Designing a minibinder against a Micrococcales NUDIX hydrolase

The target is a NUDIX hydrolase from Micrococcales, possibly a single domain of the full protein, and the binder is a 71-residue miniprotein. All structures and binding effects described here come from computation, not from measurement.

Target sequence: MDVSFKAVLFDDAGRVLLGTNPRDEWELLGGRADPEDSGPADTITRELVEEAGVPIRVGHLIDIWYYDIPHEGRVAVASYLAHFIGPATLQASHEHSRLAFFSIDELDGLRMPSQYATTIRAAATYLHDRQQKGIQ

Starting binder: MELLESFGFDKLNEKEQKSAILLVIFILDVKAGEIVKFSDEDLEKIYNFILKFGNDSLLKIFEENVEKFRE

The site on the target includes a largely hydrophobic set of strand residues, among them F5, V58, I64, Y66 and Y80. Around these lie the loop residues M1, S38, G39 and L61, the start of a helix at P40, A41 and D42, and another helix bearing Y126 and R130. The starting binder, our initial running best, cannot be placed on the target with confidence.

1. What does K18->Y do in the binder's second helix? The mutant ranks about the same. Tyrosine trades a flexible positive charge for an aromatic surface, but neither version has a reliable pose, and the start remains the running best.

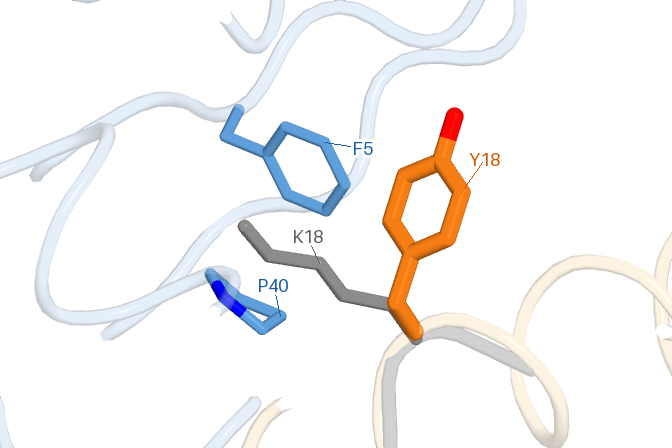
K18->Y near target F5 and P40, with the old binder laid onto the new pose, the old side chain in gray, the new one in orange and target residues in blue. In every panel, a dashed line is a polar contact in that particular model; the description keeps to bonds found in a majority of the models.

2. How about E14->Y, a turn earlier in that helix? The ranking is essentially unchanged. Exchanging an acid for a ring leaves the binder's placement uncertain, so E14 stays.

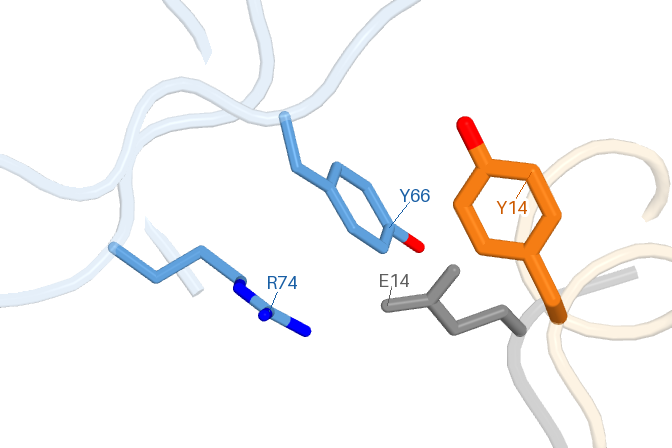
E14->Y, with target Y66 and R74.

3. Does I21->Y make a difference? It ranks level with the start and is not kept. A larger, more polar side chain on the second helix still gives no trustworthy contacts to interpret.

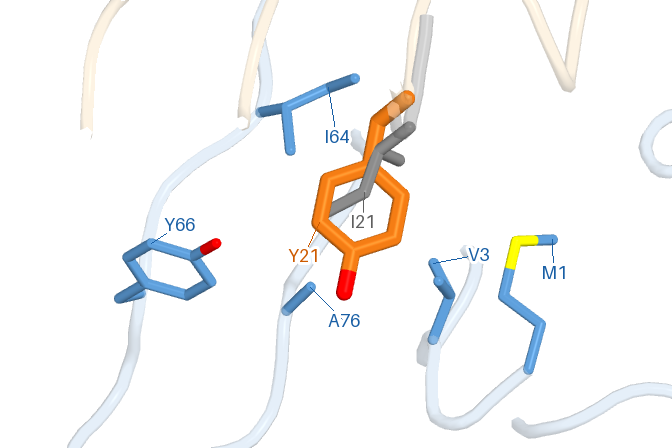
I21->Y, with target M1, V3, I64, Y66 and A76.

4. What happens with K18->R? This mutant ranks worse and is dropped. Arginine keeps the positive charge and spreads it over a broader group, but without a dependable pose the cause of the decline is unclear.

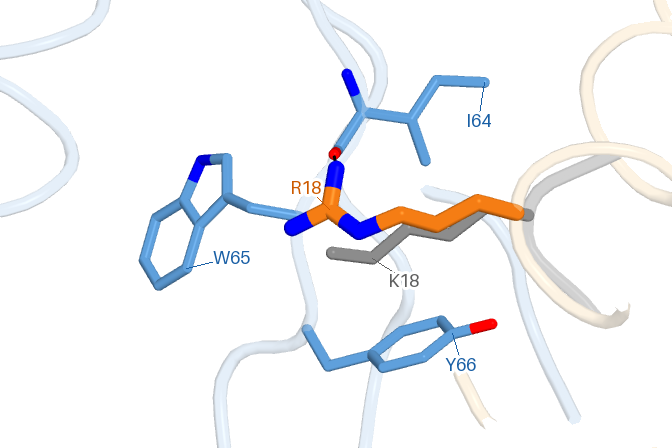
K18->R, with target I64, W65 and Y66.

5. What comes of K37->E, a charge reversal in a binder loop? It is predicted to be advantageous and becomes the running best. The binder now has a credible pose, in which E37 forms a salt bridge with target R130. Lysine would tend to repel that arginine, so matching the charges plausibly helps the binder settle.

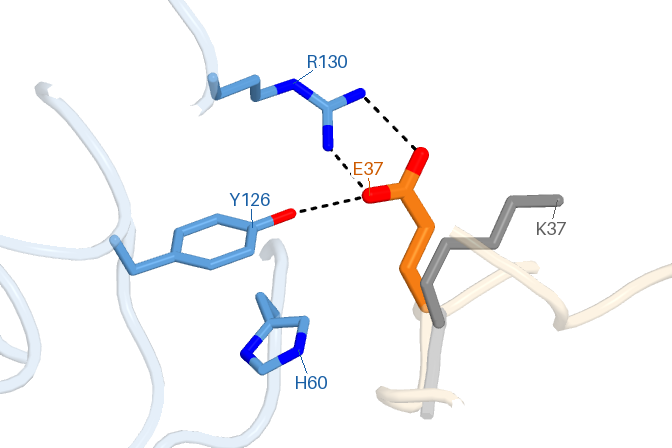
K37->E, with target H60, Y126 and R130.

6. How does the second helix take D29->W? The mutant ranks far worse than the running best. Aspartate only grazes target P40, and with tryptophan the binder no longer docks convincingly. The double ring may be too large for this spot.

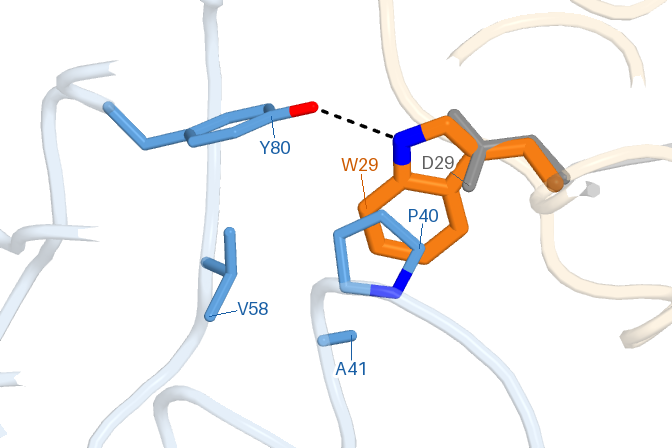
D29->W, with target P40, A41, V58 and Y80.

7. Where does E14->H land? It is predicted to be severely damaging. Binder E14 rests against target Y66, whereas the histidine mutant has no reliable placement. That contact may help steady the helix. Tyrosine made little difference here earlier, but in a binder with no settled pose to lose.

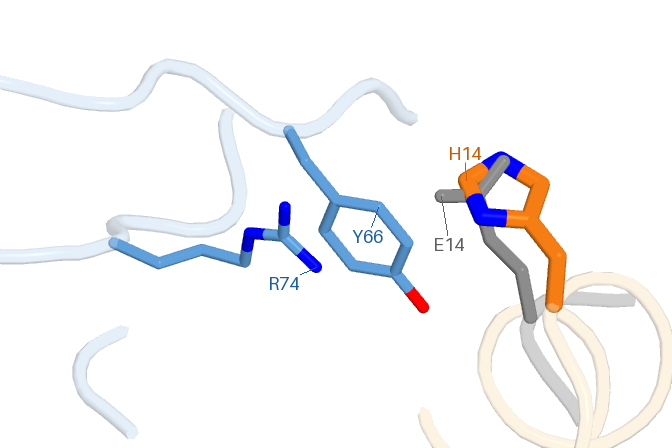
E14->H, with target Y66 and R74.

8. Does moving a side-chain branch, with I25->L, matter? The mutant ranks better and takes over as the running best. Isoleucine touches target F5 and P40, while leucine keeps only F5. Elsewhere, binder K18 leaves target I64, and binder E37 gains packing against target H60 and a backbone-to-backbone hydrogen bond with L61. The benefit may come from that better-seated loop, or from leucine's greater preference for helices.

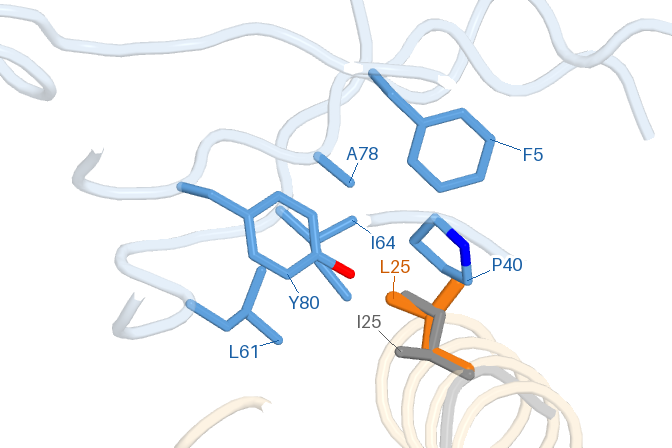
I25->L, with target F5, P40, L61, I64, A78 and Y80.

9. What is the effect of D29->H? It ranks far better and is carried forward. Where aspartate just brushes target P40, histidine lies against both P40 and Y80 and hydrogen-bonds to the tyrosine. Binder E34 also gains contact with target G39 and P40 and a hydrogen bond to the A41 backbone, though E37 loses one to target Y126. A compact polar ring seems to fit where the bulkier tryptophan does not.

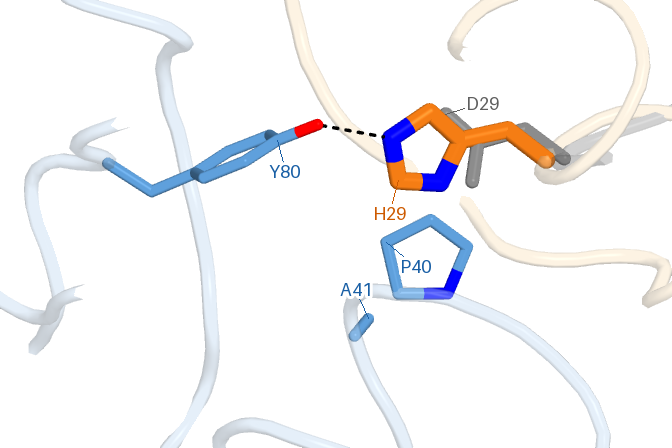
D29->H, with target P40, A41 and Y80.

10. How does the binder's loop respond to F38->I? The mutation is predicted to be tolerated, with no real gain, so F38 stays. Either side chain meets target L61, suggesting that this hydrophobic contact needs no aromatic ring. Binder V36 loses touch with target V58 at no evident cost.

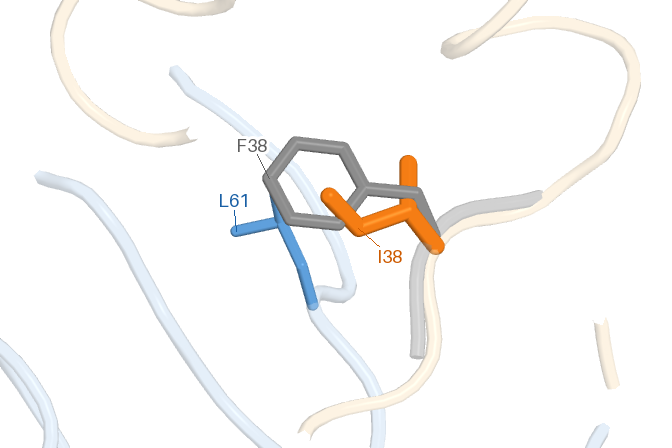
F38->I, with target L61.

11. And E34->W, in the same loop? It ranks far worse, and the pose becomes uncertain. Glutamate nestles against target G39, P40 and A41 and hydrogen-bonds to the backbone of A41 and D42. A carboxylate suits the exposed amides at the start of a helix. Tryptophan cannot accept those bonds, and its bulk may also get in the way.

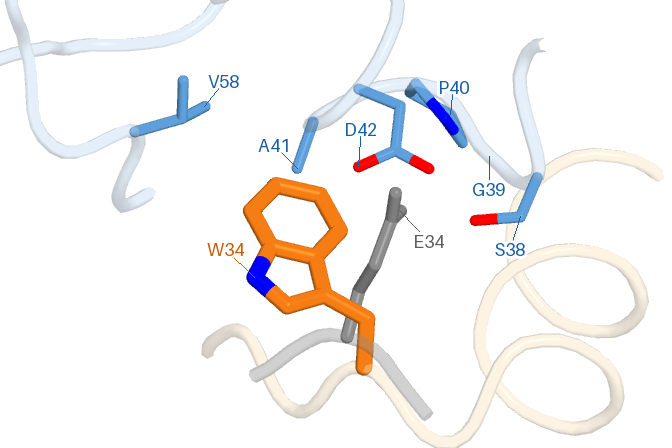
E34->W, with target S38 through D42 and V58.

12. What follows from L28->Q on the second helix? The ranking hardly moves, and the running best stands. Glutamine sits against target P40 just as leucine does, so this contact appears to accept a polar side chain of similar size.

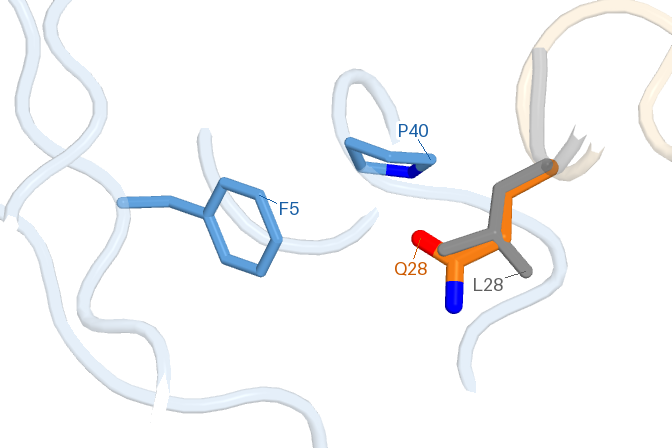
L28->Q, with target F5 and P40.

13. What if the loop's acid is shortened, with E34->D? The mutant ranks about the same and is not adopted. Aspartate still touches target A41 but gives up G39, P40 and the hydrogen bonds to the backbone. Those bonds therefore look dispensable, and tryptophan's poor result more likely reflects its size or the missing charge.

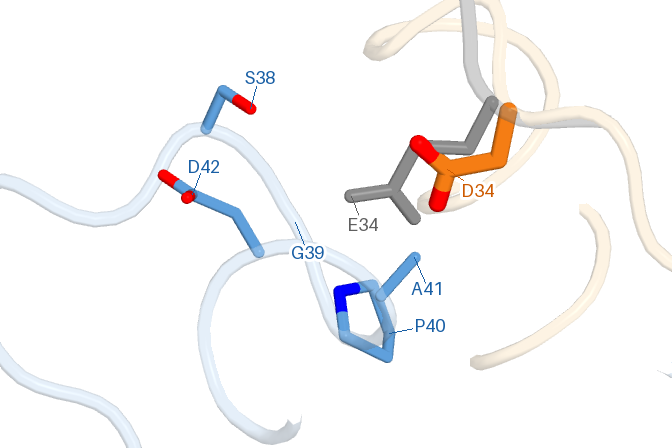
E34->D, with target S38 through D42.

14. How does H29->I compare with the running best? It is predicted to be highly damaging. Isoleucine retains contact with target P40 but loses both the packing and the hydrogen bond with Y80. In the binder's loop, V36 leaves target V58, and E37 loses hydrogen bonds to the backbone of G59 and H60 while regaining one to Y126. Together with the aspartate result, this suggests that engaging Y80 is much of histidine's value.

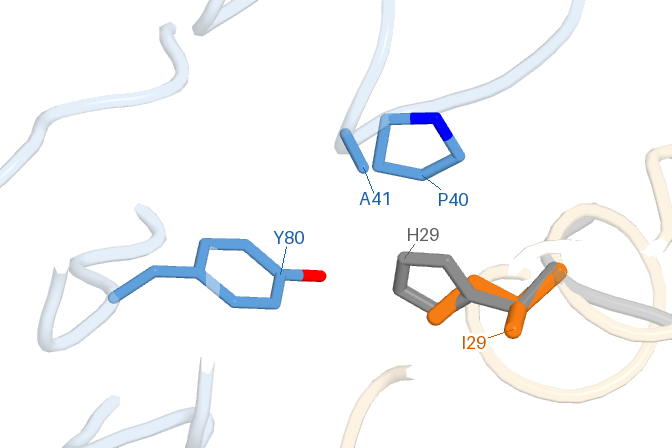
H29->I, with target P40, A41 and Y80.

15. Does L4->M, in the binder's first helix, change anything? It is predicted to be neutral, and L4 remains. Leucine and methionine offer similar hydrophobic bulk, and each leans on target M1.

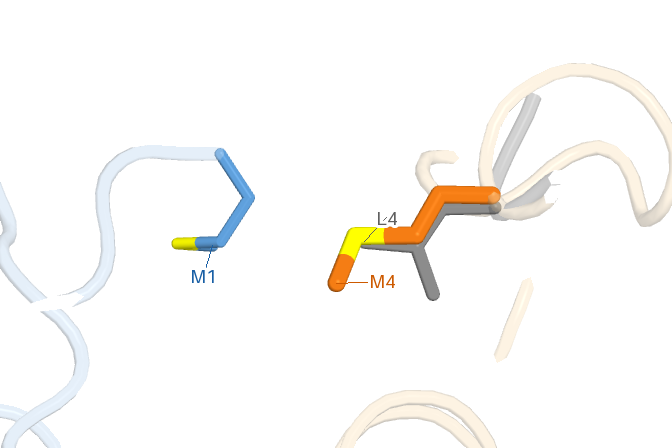
L4->M, with target M1.

16. What does L25->T bring? The mutant ranks on a par with the running best, which keeps its leucine. The smaller threonine replaces packing against target F5 with only glancing contact to F5, P40 and Y80. The contacts do not explain why this costs so little. Since threonine is beta-branched like isoleucine, helix preference alone is unlikely to explain leucine's earlier gain.

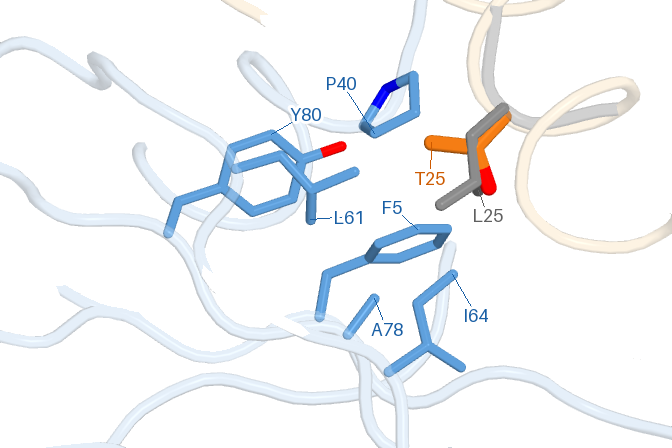
L25->T, with target F5, P40, L61, I64, A78 and Y80.

17. How does L22->P fare in the second helix? It ranks worse. Proline still meets target I64, as leucine does, but binder F9 loses target M1, and binder E14 and Q17 lose target Y66. New contacts, from binder L25 to target L61 and I64 and from the K18 backbone to Y66, apparently fail to compensate. Proline lacks the amide hydrogen that a helix relies on, so it probably distorts this stretch.

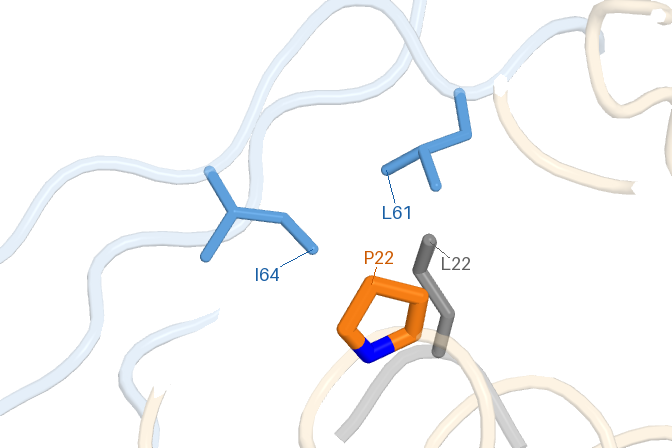
L22->P, with target L61 and I64.

18. What is the result of L28->M? The mutation is predicted to be tolerated but leaves the ranking much as it is, and it is not kept. Methionine reaches target P40, as leucine and glutamine do, which again points to a permissive position.

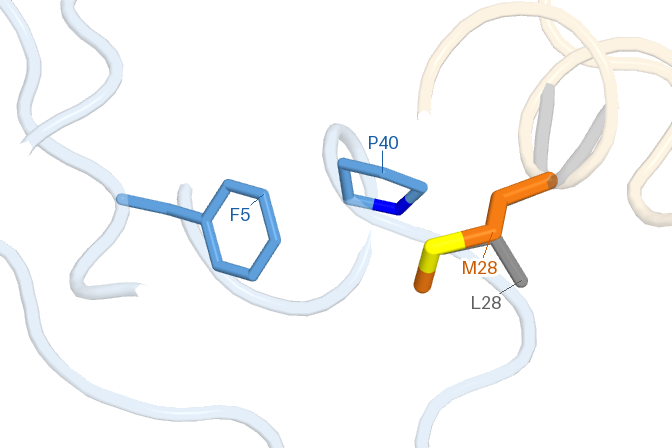
L28->M, with target F5 and P40.

The best design overall is I25->L/D29->H/K37->E. It ranks far better than the start and has a confidently predicted interface.

Final binder: MELLESFGFDKLNEKEQKSAILLVLFILHVKAGEIVEFSDEDLEKIYNFILKFGNDSLLKIFEENVEKFRE

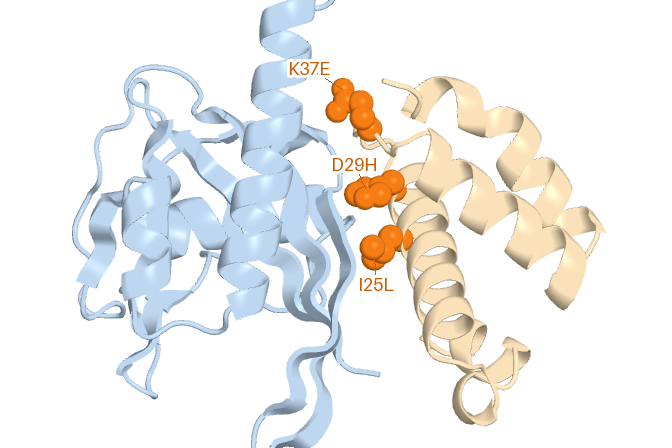
The whole final complex, with the target in pale blue, the binder in pale orange and the side chains that differ from the start as orange spheres.

So what does this target want from a binder? The predictions favor a helix laid across its hydrophobic surface, followed by a loop that pairs with its backbone. On that helix, binder I21 and L22 cover target I64, L25 meets F5, and E14, Q17 and I21 gather around Y66. The clearest preference is for histidine at binder position 29, where a small ring can lie against target P40 and Y80 and hydrogen-bond to the latter. At position 25, leucine ranks above isoleucine, although threonine does about as well as leucine in a later design.

In the binder's loop, the predictions favor glutamate over lysine at 37. Its salt bridge to target R130 is absent from the final model, where E37 instead hydrogen-bonds to the backbone of G59, H60 and L61. Position 34 accepts either acid beside the target's P40 helix. Other binder positions allow some choice too: leucine or methionine at 4, phenylalanine or isoleucine at 38, and leucine, methionine or glutamine at 28.

The models argue against tryptophan at binder positions 29 and 34, side chains at 29 that miss target Y80, histidine at 14 and proline at 22. Arginine at 18 also ranks worse, though only on the evidence of a binder with no settled pose.